# Antibody Fv variants against a DUF1573 protein

The target is a DUF1573 domain-containing protein from Flavobacteriaceae.

Target sequence (residues unprefixed): MKNFFAIMMFVFAGVAMNAQANMKFDTDVVDYGTIIQNADGVRTFKVTNTGNEDLIIKDIKSTCGCTVPQKPKGPIAPGATAEIKVKYDTKRLGPIRKTITVYANTENSPYPLKIKGMINKE

Starting Fv (H: heavy, L: light, each numbered sequentially): VH: EVQLVESGGGLVQPDGSLRLSCAVSGYSLTDQDEWNWIRQAPGKGLEWVASVDSDEDRDYNPSVKGRITISRDDSKNTFYLQMNSLRAEDTAVYYCARIVVISYSRGLGVWGQGTLVTVSS VL: DIQLTQSPSSLSASVGDRVTITCRASQSIDEFGISKLNWYQQKPGKAPKLLIYAADKLQSGVPSRFSGSGSGTDFTLTISSLQPEDFATYYCQQNYSYPPTFGQGTKVEIK

Every structure and binding outcome here is computed, and none comes from a measurement.

## Variant 1

What happens when H:D53R, H:D55L and H:D57P replace three aspartates in CDR-H2?

Prediction: The variant ranks far lower than the starting design. Originally, H:D53 and H:D57 form salt bridges with target K98, while H:D55 hydrogen-bonds to T63 and T99. The variant cannot be placed reliably on the target. Removing acids beside a lysine is a plausible cause, though no single mutation can be blamed.

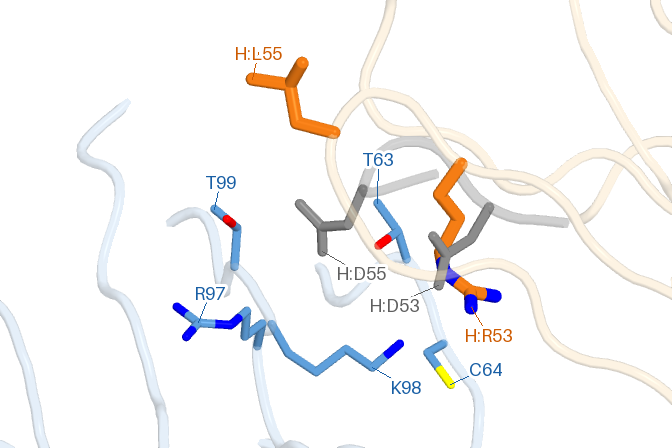
H:D53R and H:D55L near T63, K98 and T99, with old side chains gray, new ones orange and target residues blue. In every panel, a dashed line is a polar contact in that particular model; the text counts only contacts that most of the models share.

## Variant 2

How do H:S54R and H:D55N in CDR-H2 fare alongside L:S97K and L:Y98W in CDR-L3?

Prediction: The calculation strongly disfavors them. In the starting design, H:S54 grazes T63, H:D55 bonds to T63 and T99, L:S97 bonds to D89, and L:Y98 rests against R92. The new contacts are too uncertain to describe, but added positive charge may suit this lysine- and arginine-rich surface poorly.

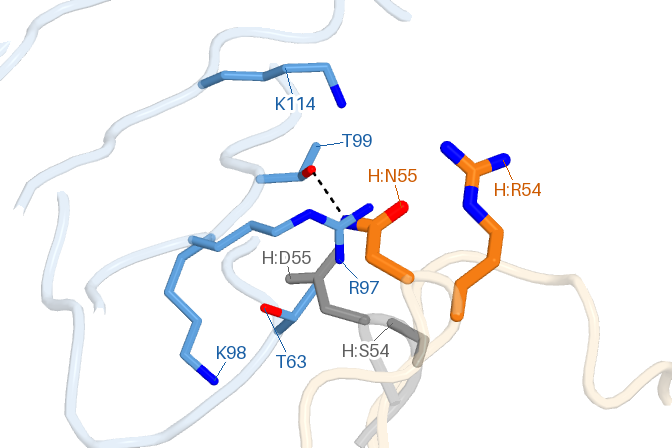
H:D55N and H:S54R with target T63, R97, K98 and T99.

## Variant 3

What does removing a CDR-L3 side chain with L:S97G do?

Prediction: The rank is about the same, and the starting design stays. Glycine gives up the serine's hydrogen bond to D89 and only brushes that residue, while H:D55 gains contact with K98. The serine's bond therefore seems dispensable.

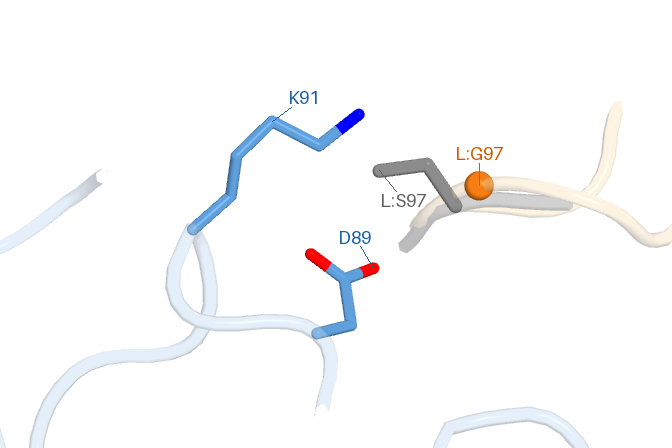
L:S97G with target D89 and K91.

## Variant 4

How does exchanging an acid for an amide in CDR-H1, H:E34Q, affect the design?

Prediction: Predicted binding is weaker. The glutamate lightly touches T63, C64 and G65, whereas the glutamine grazes only T63. Elsewhere, H:D55 gains contact with K98. These small shifts do not explain the decline, although the lost negative charge might matter.

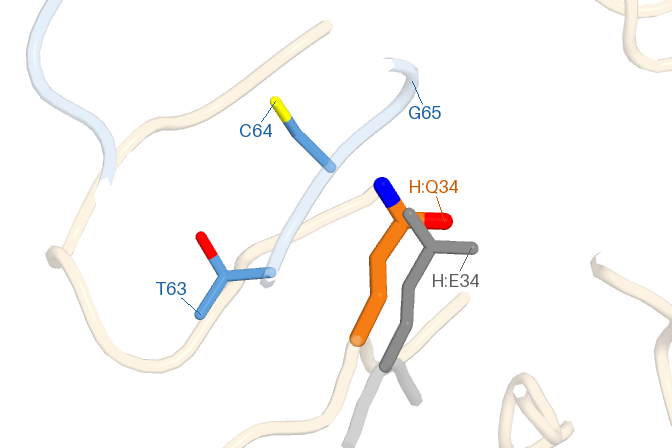
H:E34Q beside target T63, C64 and G65.

## Variant 5

What follows from combining H:D57W in CDR-H2 with L:E31V and L:F32H in CDR-L1?

Prediction: This variant is far inferior by the score. Beforehand, H:D57 pairs with K98, L:E31 pairs with K87, and L:F32 lies across V68, P69, Q70, K85 and K87. No trustworthy arrangement emerges afterward. Lost salt bridges or the smaller, more polar histidine ring could be responsible.

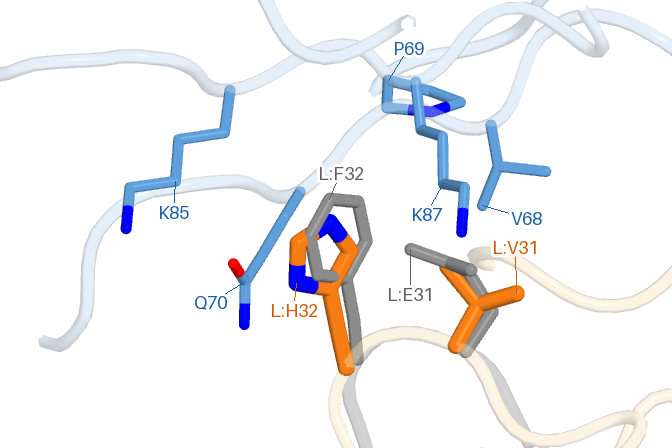
L:F32H and L:E31V with target V68, P69, Q70, K85 and K87.

## Variant 6

Does lengthening a CDR-H2 acid with H:D55E make a difference?

Prediction: Predicted binding is essentially unchanged, and the mutation is not adopted here. Glutamate preserves the hydrogen bonds to T63 and T99 and adds packing against K98, while H:Q32 meets S62. Either acid appears to fit.

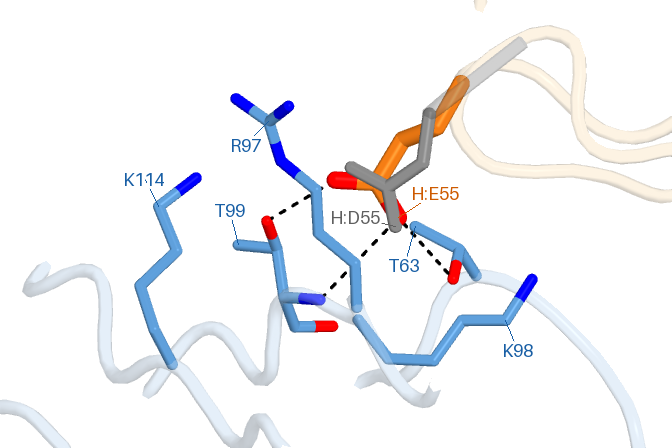
H:D55E with target T63, K98 and T99.

## Variant 7

Where do H:D55R, H:D57L, L:S97E and L:Y98S leave the design?

Prediction: It ranks far lower. The mutations replace the CDR-H2 acids that engage T63, K98 and T99, and the CDR-L3 residues that meet D89 and R92. With no dependable model of the complex, the explanation is tentative: arginine near K98 and glutamate near D89 could both be repelled.

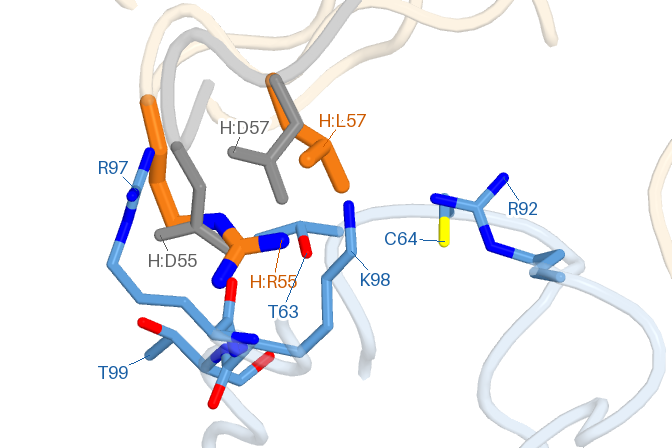
H:D55R and H:D57L, overlaid on the earlier design's pose, with target T63, R97, K98 and T99.

## Variant 8

What is the effect of H:D53L alone in CDR-H2?

Prediction: It is disfavored by the calculation. Leucine trades the K98 salt bridge for packing against C64. H:D55 also loses its hold on T63, although H:E34 gains a hydrogen bond to the G65 backbone. The new contacts apparently fail to make up for the disrupted polar network.

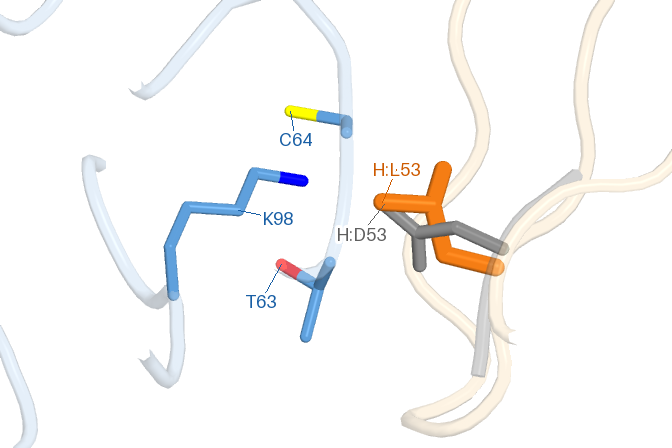
H:D53L with target T63, C64 and K98.

## Variant 9

What comes of L:K36R, which swaps one basic residue for another in CDR-L1?

Prediction: The variant ranks higher and becomes the best design so far. Lysine scarcely reaches V68, but arginine packs against it. Contacts also appear between H:E34 and C64, H:D55 and K98, and H:Y104 and target D59. Since the charge is unchanged, arginine's longer reach and flat guanidinium group may improve the fit.

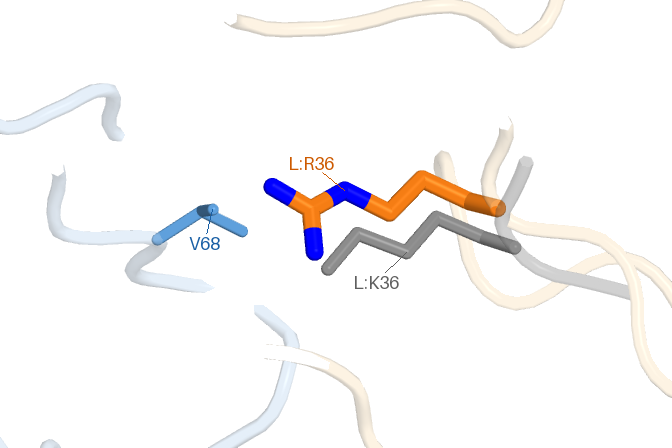
L:K36R beside target V68.

## Variant 10

With L:K36R in place, how does H:R106L in CDR-H3 compare?

Prediction: It is roughly level with the best design so far and is not kept. Arginine bonds to the S62 backbone and lies against C64 and G65, while leucine retains only the C64 contact. H:Q32 gains a backbone hydrogen bond with K61, and H:Y104 loses contact with target D59. A positive charge seems unnecessary here.

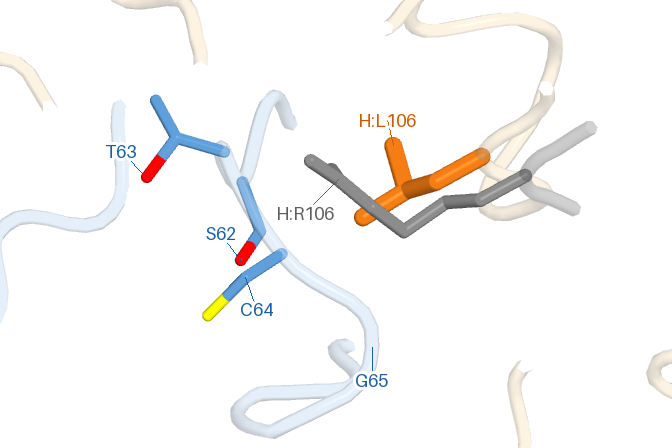
H:R106L with target S62, T63, C64 and G65.

## Variant 11

What if CDR-H3 takes H:V101E, H:Y104F and H:R106F, and CDR-L1 takes L:E31V?

Prediction: Predicted binding is stronger, and all four mutations carry forward. H:F104 keeps the tyrosine's contacts with target D59, I60 and K71 and adds Q70 and P72. H:F106 covers C64 and G65 without the arginine's bond to S62. L:V31 still sits against V68 and K87, minus the salt bridge.

H:E101 reaches K61, where valine had no lasting contact, but also approaches the like-charged target D59. Broader nonpolar packing may outweigh these polar costs, though the individual contributions are unresolved.

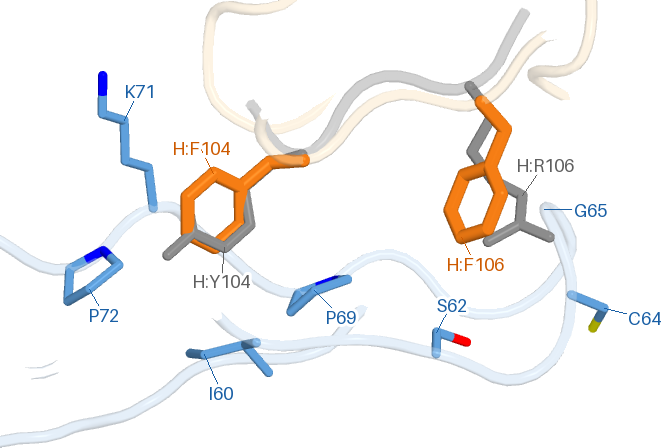
H:Y104F and H:R106F with target I60, C64, G65, K71 and P72.

## Variant 12

How does the design respond to H:D57R, H:F106M, L:F32M and L:Y98L?

Prediction: It falls far below the best design so far by the score. H:R57 forfeits the aspartate's salt bridges with R97 and K98 and lies near positively charged R92, while bonding to the L93 and P95 backbones. L:L98 keeps the R92 contact but loses backbone hydrogen bonds with D89 and K91.

H:M106 extends its contacts to S62 and T63, and L:M32 retains most of the phenylalanine's partners, though not P69. Hydrogen bonds from H:Q32 to T101 and H:D55 to T63 also disappear. Charge reversal is a likely contributor, but it is not tested alone.

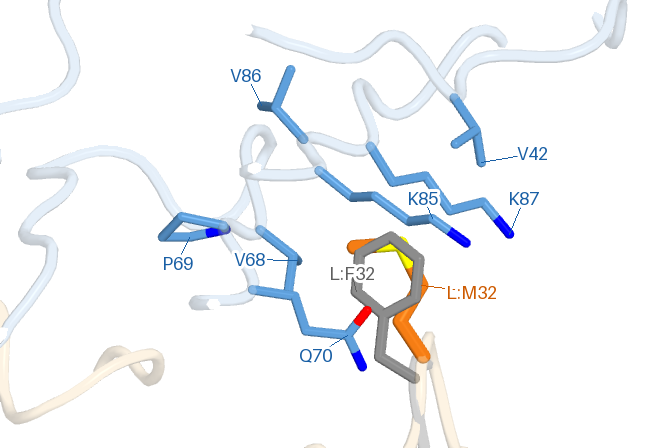
L:F32M with target V42, V68, P69, Q70 and K85 through K87.

## Variant 13

What results from H:D55E and H:E56G in CDR-H2 together with L:S97F in CDR-L3?

Prediction: The calculation favors this combination, making it the best design so far. H:E55 keeps packing with T63 and a hydrogen bond to T99, but drops the aspartate's other contacts. H:G56 loses a faint touch on R97, and L:F97, like the serine, only skims D89. H:D57 no longer packs against K98.

Meanwhile, L:Y96 gains packing with C66 and V68 and a bond to the D89 backbone, giving up one to K87. The benefit may thus be indirect, since contacts at the mutated positions do not account for it.

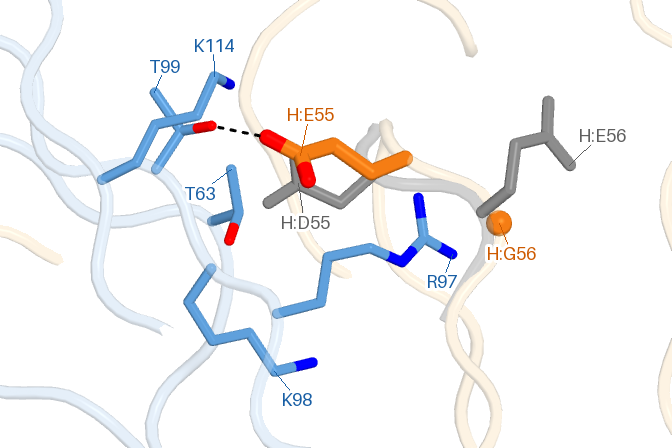
H:D55E and H:E56G with target T63, R97, K98 and T99.

## Variant 14

How do H:T30S, H:Q32M and H:E34Q in CDR-H1 perform?

Prediction: Predicted binding is much weaker, and the mutations are dropped. H:Q32 hydrogen-bonds to T101 and the backbones of K61 and T99, whereas methionine merely rests against T63. H:Q34 loosens the glutamate's contact with C64, and neither H:T30 nor H:S30 steadily engages the target. Elsewhere, H:F106 gains S62 and L:Y98 loses K91. The missing hydrogen bonds probably matter, and H:E34Q is already disfavored alone in variant 4.

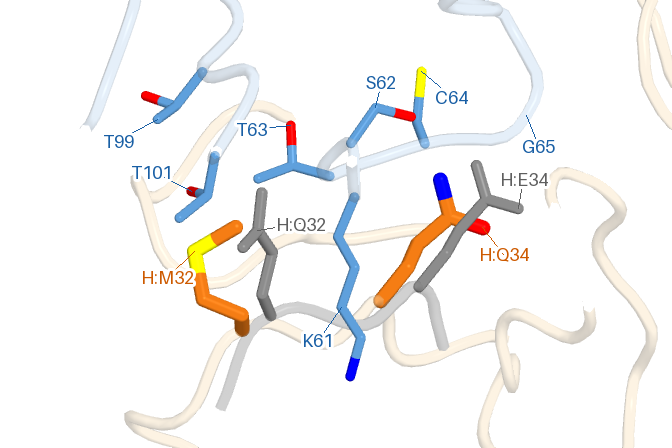
H:Q32M and H:E34Q with target K61, T63, C64, T99 and T101.

## Which design ranks highest?

Variant 13 is the overall best, ranking far higher than the start with a confidently predicted interface. It carries H:D55E, H:E56G, H:V101E, H:Y104F, H:R106F, L:E31V, L:K36R and L:S97F.

Final sequence: VH: EVQLVESGGGLVQPDGSLRLSCAVSGYSLTDQDEWNWIRQAPGKGLEWVASVDSEGDRDYNPSVKGRITISRDDSKNTFYLQMNSLRAEDTAVYYCARIVEISFSFGLGVWGQGTLVTVSS VL: DIQLTQSPSSLSASVGDRVTITCRASQSIDVFGISRLNWYQQKPGKAPKLLIYAADKLQSGVPSRFSGSGSGTDFTLTISSLQPEDFATYYCQQNYFYPPTFGQGTKVEIK

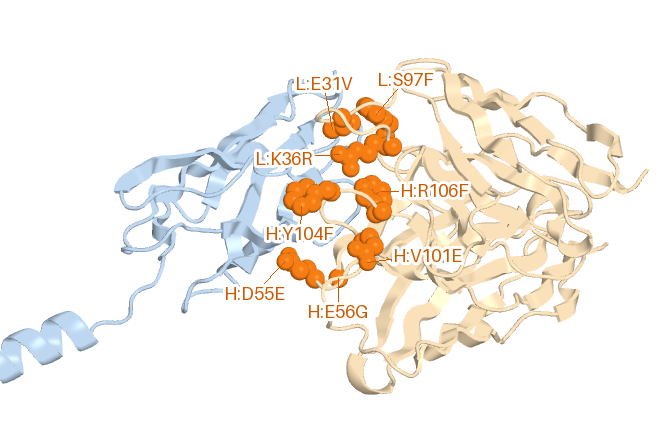
The final complex, with the target pale blue, the binder pale orange and side chains that differ from the start as orange spheres.

## What does this target want from a binder?

The predictions favor an acidic CDR-H2, with H:D53, H:D57 and H:D59 facing the basic patch of R92, R97 and K98, and either acid at H:55 beside T63 and T99. In CDR-H1, they favor the hydrogen-bonding amide of H:Q32 and the acid of H:E34.

Around V68 through P72, the preferred design relies on packing by the rings of H:F104, L:F32 and L:Y96, supported by H:F106, L:V31 and L:R36. L:Y98 meets D89, K91 and R92. Only L:K36R is favored as an isolated mutation, while H:106 and L:97 tolerate quite different side chains.

The calculations argue against replacing H:D53 with leucine or H:E34 with glutamine. Every variant that adds arginine to CDR-H2 or replaces H:Q32, H:D57, L:F32 or L:Y98 ranks far lower, although those warnings come only from combined mutations.